# Fitting a nanobody to a helix and loop

A binder at this site must cover a nonpolar patch of alanine, leucine and methionine while accommodating the charged side chains and loop backbone around it. The target is Sjögren's syndrome/scleroderma autoantigen 1 from an unclassified Candidatus Bathyarchaeota, and the binder is a 118-residue nanobody.

Target sequence: MRAKGPRAGGSERSSRGAEAADVLRRMADVLKRGAVMLDLQCPVCASPLFRLRSGEIWCVKCQKRVVVVKEGEEPITAMSDILLASLEETLLRKLQELDAAMRNEEDPGRLRELNALISGLLDNLEKVRRIARRRR

Starting nanobody: EVQLVESGGRLVRTGGSLRLSCAASGSTSSILLQGWFRQAPGKEREVVALIVVDLSLEWHADFVKGRFTISRDNAKNTVYLQMNSLKPEDTAVYYCAAVLGDTGKFYWGQGTQVTVSS

This is the structural model for those sequences.
Amino acid sequence: MRAKGPRAGGSERSSRGAEAADVLRRMADVLKRGAVMLDLQCPVCASPLFRLRSGEIWCVKCQKRVVVVKEGEEPITAMSDILLASLEETLLRKLQELDAAMRNEEDPGRLRELNALISGLLDNLEKVRRIARRRR
Amino acid sequence: EVQLVESGGRLVRTGGSLRLSCAASGSTSSILLQGWFRQAPGKEREVVALIVVDLSLEWHADFVKGRFTISRDNAKNTVYLQMNSLKPEDTAVYYCAAVLGDTGKFYWGQGTQVTVSS
Repeated sequence: MRAKGPRAGGSERSSRGAEAADVLRRMADVLKRGAVMLDLQCPVCASPLFRLRSGEIWCVKCQKRVVVVKEGEEPITAMSDILLASLEETLLRKLQELDAAMRNEEDPGRLRELNALISGLLDNLEKVRRIARRRR
Repeated sequence: EVQLVESGGRLVRTGGSLRLSCAASGSTSSILLQGWFRQAPGKEREVVALIVVDLSLEWHADFVKGRFTISRDNAKNTVYLQMNSLKPEDTAVYYCAAVLGDTGKFYWGQGTQVTVSS
């Protein structure tokens, strides 16, 4: 880590995208600390927004907290390792509940409905596991 | 050390389509974030689209949503930008960027010129 001294006689700064590089570095820094990139952009500078582990929504370019008003309709914007693991657990729990329901069900119409639900949940579980495997 | 090489920029007509490629080579295993920026003459370089490699999570700036799509071929370490419904204001040099997760080092490609004529 080296401090960079000022240049003799130079007062001009480079315009080669130094600001973009700094913003990119900050994005990487927050991602390394577990932030999740959201499918939202900062209303001031149009940079991507990140949800920090603290729960704050953050703009790395403005270096400010952003308040997003939600009416209970937060879209699924990003899948983190934590979210993928939580989703897999939920799918497995629902499959266990449906298995138990099928064991004692004798009505053909009801069995058809249960089988359709199980099939959809298995498809989703496969997708979640495929996504998790590619990240390894 | 990572090297990024963009290709695919050319002259196209308004309404046309174009696909840019960015091949990464060198020590690429720790790339965390890749994306596309663009710079028109006299303007600042601006983010167009990003992808978080581990999650295959994509982000697109509002000014390109519905028209541009970022994607990545993990096996080839190559990122693409599919550009549809091109407008004259999309004329710029497009730069690929990558950031390593382990060191925080970032890399730019040399850029590829996209020109959209009326």

Every structure and outcome here comes from computed predictions of the interface, not from measurement. Numbering is sequential along each chain and follows no antibody scheme. Each trial modifies the best design so far, called the parent sequence, and is compared with it.

## 1. What does p.Leu57Gln do in CDR2?

Predicted binding is much stronger. The binder's leucine rests against target Met37, whereas glutamine lies against target Val36 and hydrogen-bonds to the Met37 backbone. Binder Trp59 also gains contact with target Asp39 and Gln41. A polar side chain probably suits this stretch of exposed backbone better than a hydrocarbon does. The variant becomes the parent sequence.

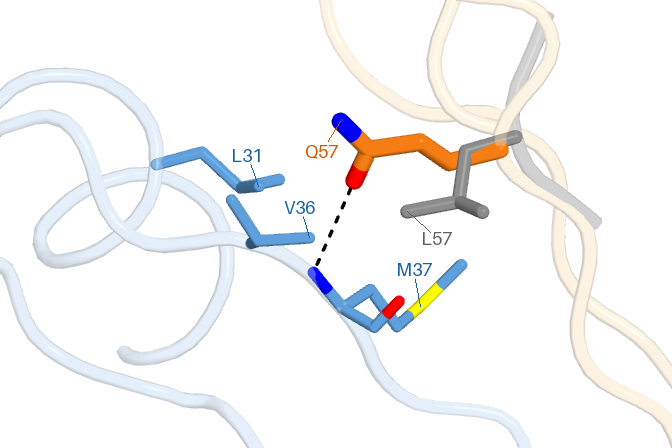
The p.Leu57Gln site, with the old binder laid onto the new pose, shows the old side chain in gray, the new in orange, and target Leu31, Val36 and Met37 in blue. Here and below, any dashes link polar atoms that lie close in one sampled model; a bond that most other predictions lack is treated as absent in the text.

## 2. How does CDR2 respond to p.Leu50Asp + p.Val52Glu + p.Glu58Asp?

The combination is predicted to destabilize the complex greatly and is dropped. In the parent sequence, Leu50 and Val52 together cover target Met27, Leu31, Met37 and Pro48, while Glu58 only grazes Met37. The variant cannot be placed reliably. Burying carboxylates against nonpolar groups is a likely cost, though no single change is isolated.

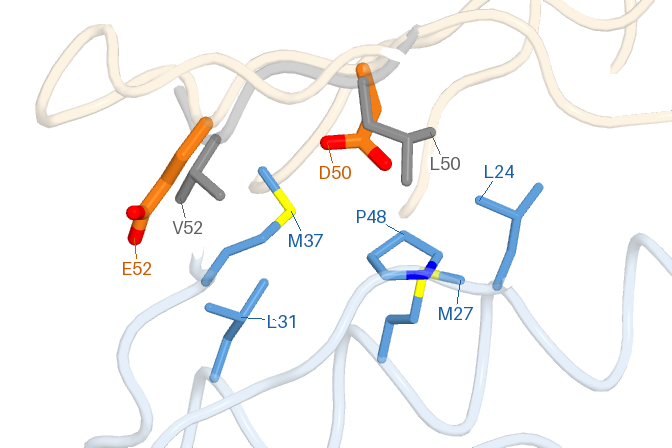
The variant is laid onto the earlier pose to show p.Leu50Asp + p.Val52Glu beside target Met27, Leu31, Met37 and Pro48.

## 3. What follows from p.Leu33Lys in CDR1?

Predicted binding is far weaker, so leucine stays. Binder Leu33 nestles among Leu24, Met27 and Leu31 of the target helix, and the lysine variant yields no trustworthy pose. Its charge would presumably have to shed water without finding a compensating partner.

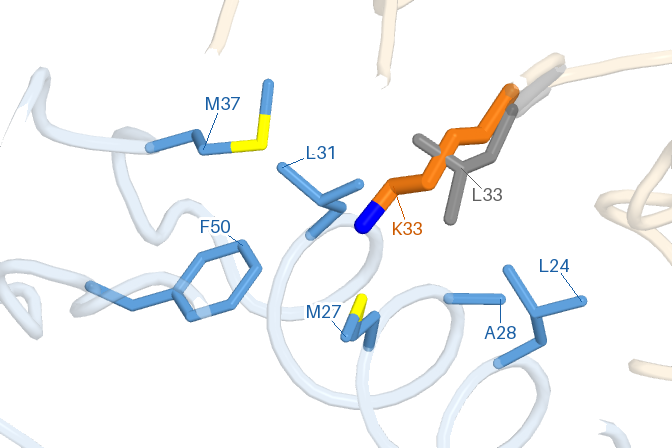
Overlaid on the earlier pose, p.Leu33Lys appears among target Leu24, Met27, Ala28 and Leu31.

## 4. What happens with p.Gln57Asn + p.Glu58Thr + p.Phe106Asp?

These changes are predicted to stabilize the complex greatly, and all enter the parent sequence. In CDR3, Phe106 lies against target Ala21 and Arg25; aspartate gives up Ala21 but forms a salt bridge with Arg25. In CDR2, Asn57 keeps the hydrogen bond to the target Met37 backbone, and Thr58 remains peripheral. Binder Leu32, Arg45 and Trp108 gain contacts with target Lys32, Ala20 and Ala21, respectively. Charge pairing is a plausible contributor, but the gain belongs to the whole set.

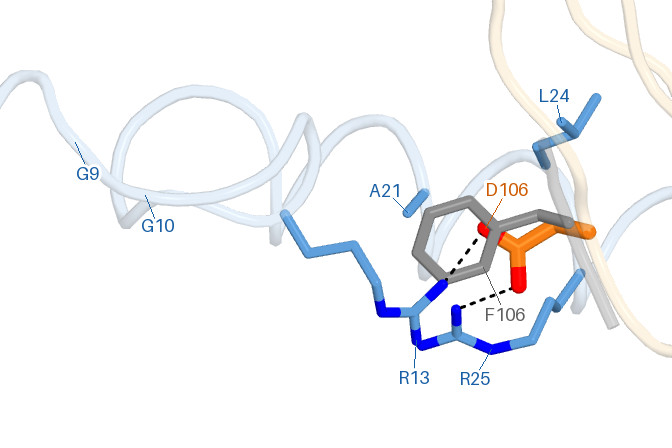
The p.Phe106Asp change is drawn with target residues including Ala21, Leu24 and Arg25.

## 5. What is the effect of p.Gly101Tyr in CDR3?

Predicted binding is about the same, and glycine is retained. Binder Gly101 only brushes target Lys32, whereas tyrosine leans on it and hydrogen-bonds to it through the binder backbone. These added contacts bring no evident benefit, perhaps because water already serves the lysine well.

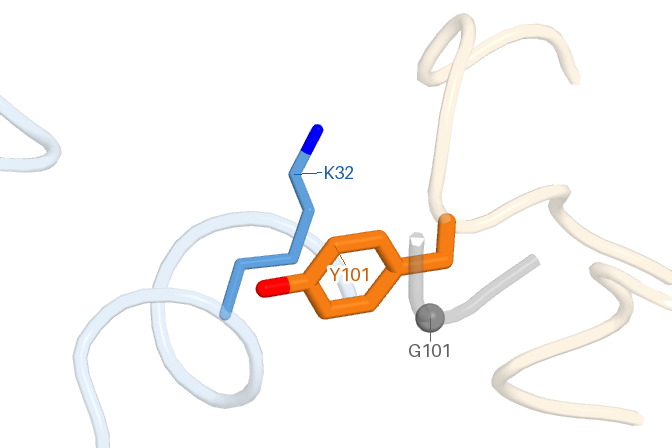
The p.Gly101Tyr change is shown beside target Lys32.

## 6. How does p.Gly104Asn fare in the same loop?

The complex's predicted stability is essentially unchanged. Binder Gly104 scarcely reaches target Arg25. Asparagine hydrogen-bonds to that residue's backbone and to target Lys32, against which it also rests. The new bonds may merely replace bonds to water, and the change is not kept.

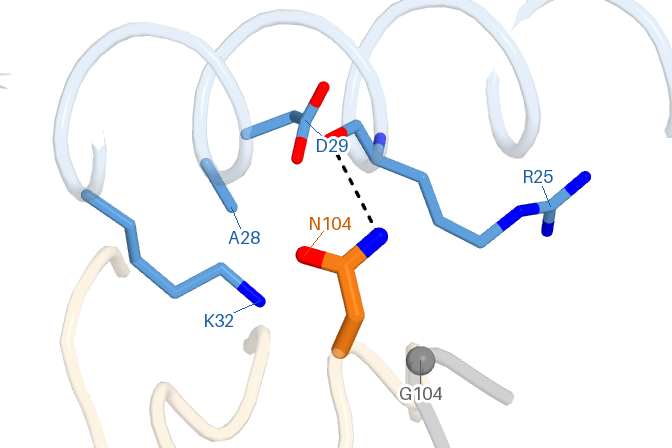
Target Arg25, Ala28, Asp29 and Lys32 are drawn around p.Gly104Asn.

## 7. What comes of p.Leu32Phe + p.Leu55Ile + p.Gly101Tyr?

Predicted binding stays level with that of the parent sequence, which is retained. In CDR1, Phe32 keeps leucine's contacts with target Ala28 and Lys32 and adds Leu31. Binder Tyr101 again engages target Lys32, while CDR2 position 55 has no lasting contact with either side chain in place. Covering more surface does not necessarily improve a design.

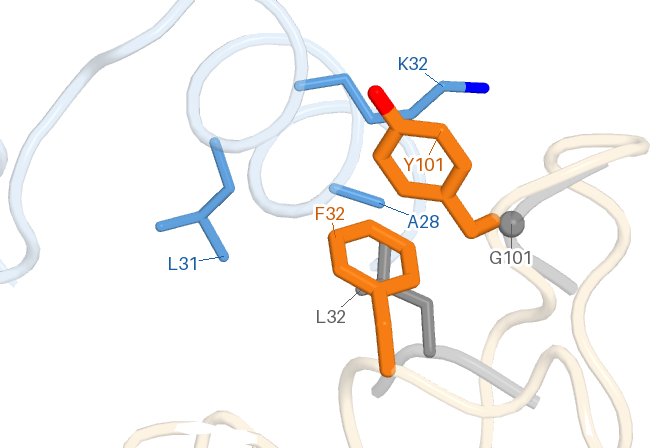
The changes p.Leu32Phe + p.Gly101Tyr appear with target Ala28, Leu31 and Lys32.

## 8. How does CDR3 take p.Ala98Leu + p.Gly101Glu + p.Asp106Tyr?

Predicted binding is weaker, and the set is discarded. Binder Tyr106 meets target Ala21 and Leu24 in place of aspartate's salt bridge to Arg25. Binder Leu98 loses alanine's faint touch on target Leu24, and Glu101 makes a backbone hydrogen bond to target Lys32. Elsewhere, target Leu24 loses binder Leu33 and gains binder Ala97. The missing charge pair may explain the decline, but altered packing could contribute.

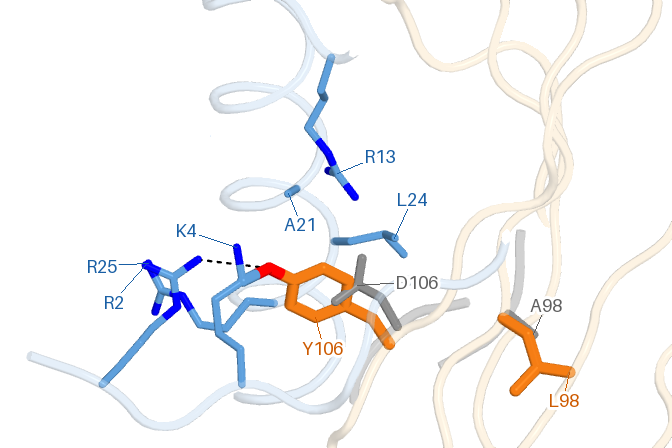
This view shows p.Asp106Tyr + p.Ala98Leu with target residues including Ala21, Leu24 and Arg25.

## 9. What results from p.Leu32Arg + p.Asn57Tyr + p.Trp59Leu?

A large destabilization of the complex is predicted, so the parent sequence stands. Its CDR2 residue Trp59 spans target Met37, Asp39, Gln41 and Pro48 and hydrogen-bonds to the Leu40 backbone. The variant has no dependable pose, leaving the cause uncertain. Leucine may cover too little of that loop, tyrosine may disrupt binder Asn57's fit beside target Met37, and binder Arg32 may repel target Lys32.

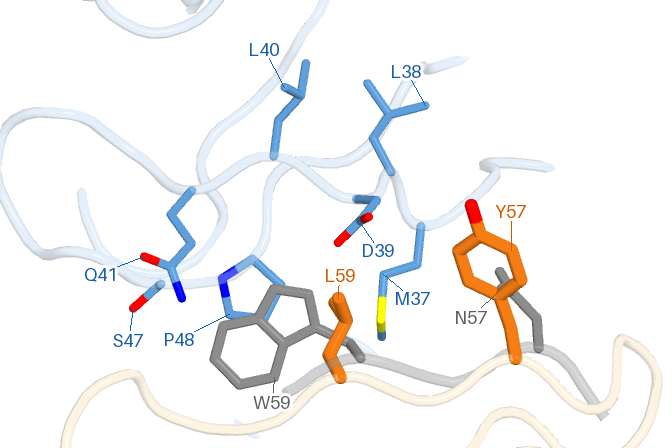
The changes p.Trp59Leu + p.Asn57Tyr are shown with target Met37, Asp39, Leu40, Gln41 and Pro48.

## 10. Where does p.Val52Phe + p.Thr58Phe + p.Gly104Tyr lead?

It leads to much weaker predicted binding and is set aside. Binder Val52 touches target Leu31 and Met37, but phenylalanine keeps only Leu31. Binder Phe58, like threonine, hardly meets the target, while Tyr104 gains contact with target Ala28, Asp29 and Lys32. A ring may be too bulky at position 52, although the contacts do not settle which change is responsible.

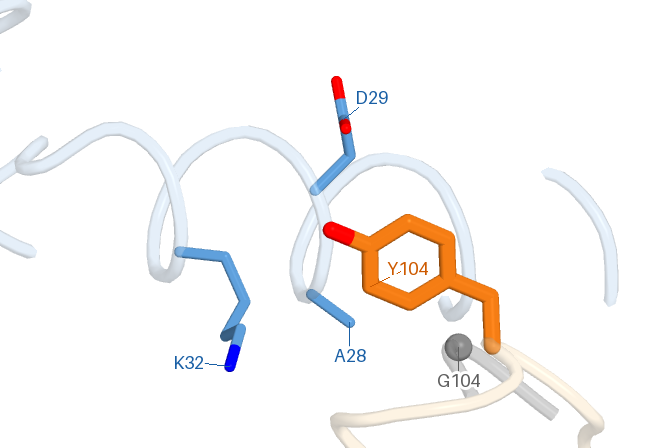
The p.Gly104Tyr change is drawn beside target Ala28, Asp29 and Lys32.

## 11. What does p.Asp106Lys do in CDR3?

This change is predicted to destabilize the complex severely, and aspartate stays. The salt bridge to target Arg25 disappears, and the lysine lies against target Leu24 instead. The pose shifts, with binder Leu33 losing target Leu24 and Leu31. Because the change is made alone, it shows that position 106 matters in the predictions, probably because attraction to Arg25 turns into repulsion.

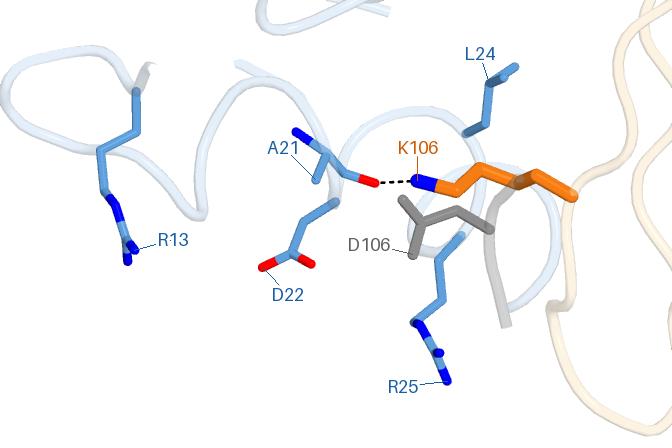
Target Ala21, Asp22, Leu24 and Arg25 accompany p.Asp106Lys in this view.

## 12. How does p.Asn57Asp compare in CDR2?

Predicted binding hardly moves, and asparagine is kept. Aspartate loses the hydrogen bond to the target Met37 backbone and only skims Val36 and Met37, while binder Lys65 gains a bond to the target Asp39 backbone. That gain may compensate, or polarity at position 57 may matter more than any particular bond.

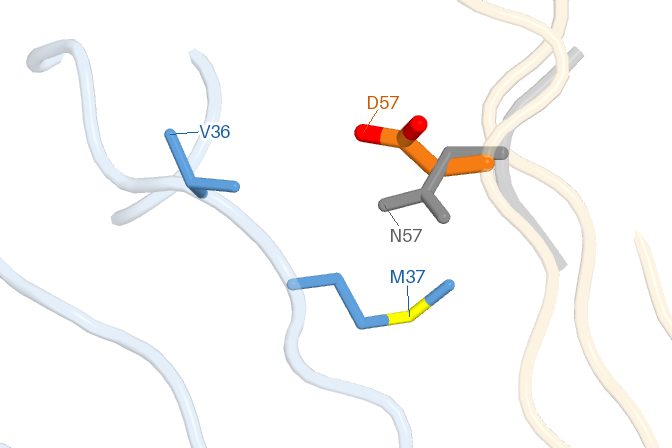
The p.Asn57Asp change appears next to target Val36 and Met37.

## 13. What happens with p.Trp59Phe, also in CDR2?

The swap is predicted to be roughly neutral and is not adopted. Phenylalanine cannot make tryptophan's hydrogen bond to the target Leu40 backbone, yet it touches Leu40 and still covers Met37, Asp39, Gln41 and Pro48. Binder His60 adds a backbone hydrogen bond to target Asp39. Aromatic coverage of the loop seems more important than the indole's own hydrogen bond.

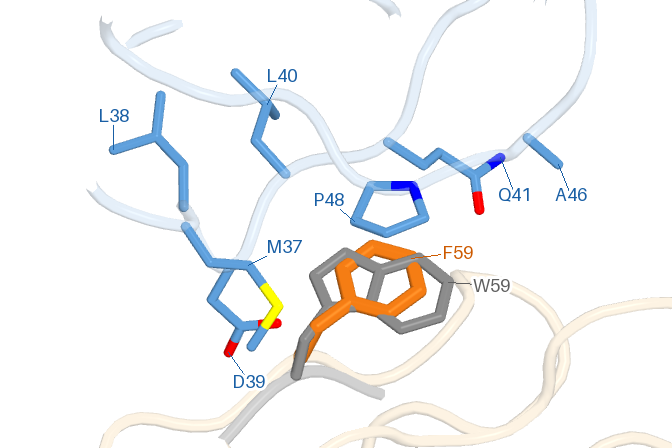
Target Met37, Asp39, Leu40, Gln41 and Pro48 are shown around p.Trp59Phe.

## 14. What is the effect of p.Gly101Glu alone?

Predicted binding is much as before, so glycine remains. This CDR3 glutamate turns a marginal touch on target Lys32 into packing and a backbone hydrogen bond, but no salt bridge appears. Placing opposite charges near each other does not guarantee that they pair.

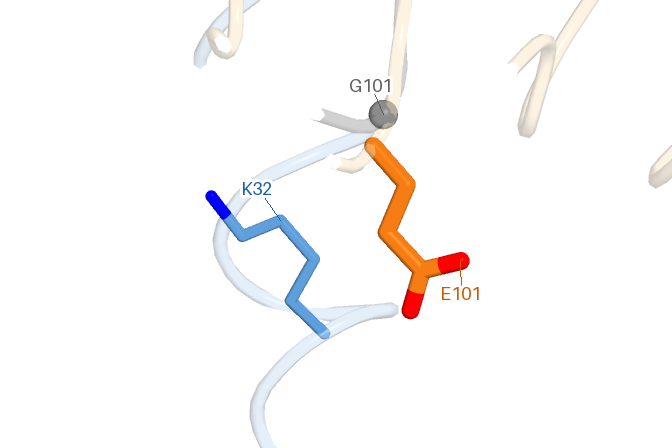
The p.Gly101Glu change is pictured with target Lys32.

## 15. How does p.Leu32Phe + p.Asp54Ser + p.Leu55Ile fare?

The complex is predicted to be about as stable, and the parent sequence is unchanged. Binder Phe32 again adds target Leu31 to its contacts, while CDR2 positions 54 and 55 make no persistent contact before or after. Binder Leu33 gains target Ala28 and binder Val52 loses target Met37, so small packing differences may cancel.

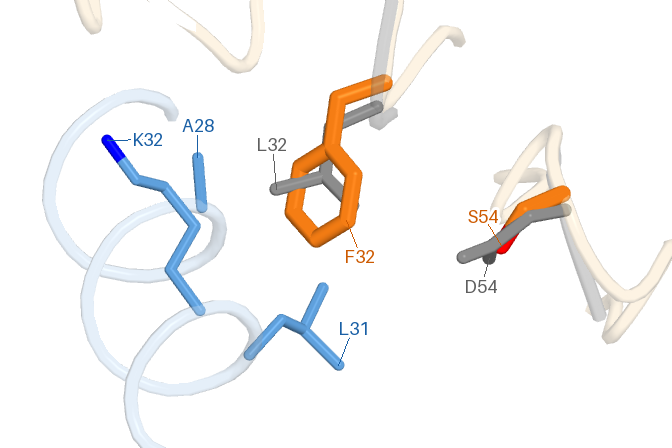
The changes p.Leu32Phe + p.Asp54Ser are drawn with target Ala28, Leu31 and Lys32.

## 16. What follows from p.Gly101Arg in CDR3?

No appreciable shift in binding is predicted, and the change is left out. Where glycine only grazes target Lys32, arginine makes a backbone hydrogen bond to it. Aromatic, acidic and basic residues all fare alike here, suggesting that this side chain contributes little.

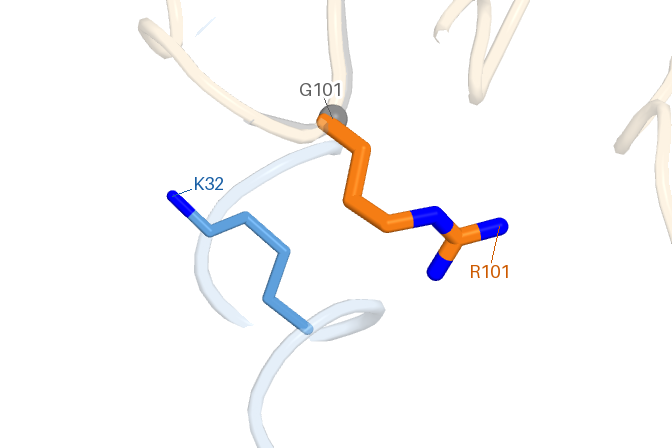
Target Lys32 is shown alongside p.Gly101Arg.

## What does this target want from a binder?

The best design overall comes from trial 4. It carries p.Leu57Asn + p.Glu58Thr + p.Phe106Asp relative to the start, and its predicted binding is far stronger, with a confidently modelled interface.

Final nanobody: EVQLVESGGRLVRTGGSLRLSCAASGSTSSILLQGWFRQAPGKEREVVALIVVDLSNTWHADFVKGRFTISRDNAKNTVYLQMNSLKPEDTAVYYCAAVLGDTGKDYWGQGTQVTVSS

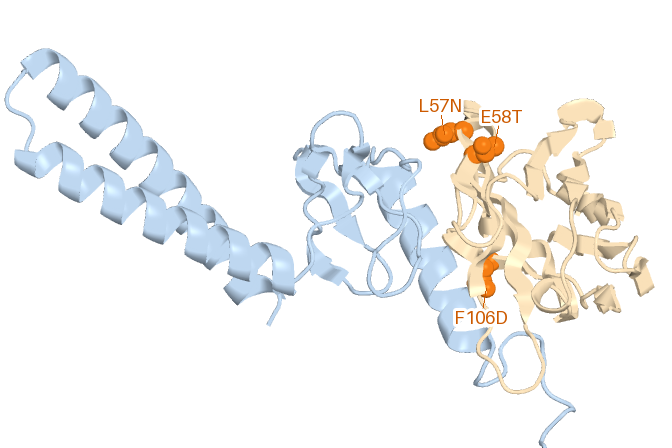
The whole final complex shows the target in pale blue, the binder in pale orange, and side chains that differ from the start as orange spheres.

The predictions favor a nonpolar core, with binder Leu33, Leu50 and Val52 covering target Leu24, Met27, Leu31 and Met37. Against the target loop, they favor an aromatic ring at binder position 59 and a polar side chain at 57. At binder position 106, they favor aspartate facing target Arg25.

Binder Phe37, Val99 and Trp108 add packing on the target helix, while binder Asp62 hydrogen-bonds to target Gln41 and binder Lys65 pairs with target Asp39, though no trial tests these positions. Extra contacts from binder Phe32, Asn104 or substitutions at 101 bring no clear predicted gain.

The clearest things to avoid are lysines at binder positions 33 and 106. With less certainty, because the changes come in groups, the predictions also disfavor acids at 50 and 52, a bulky ring at 52, and loss of the ring at 59.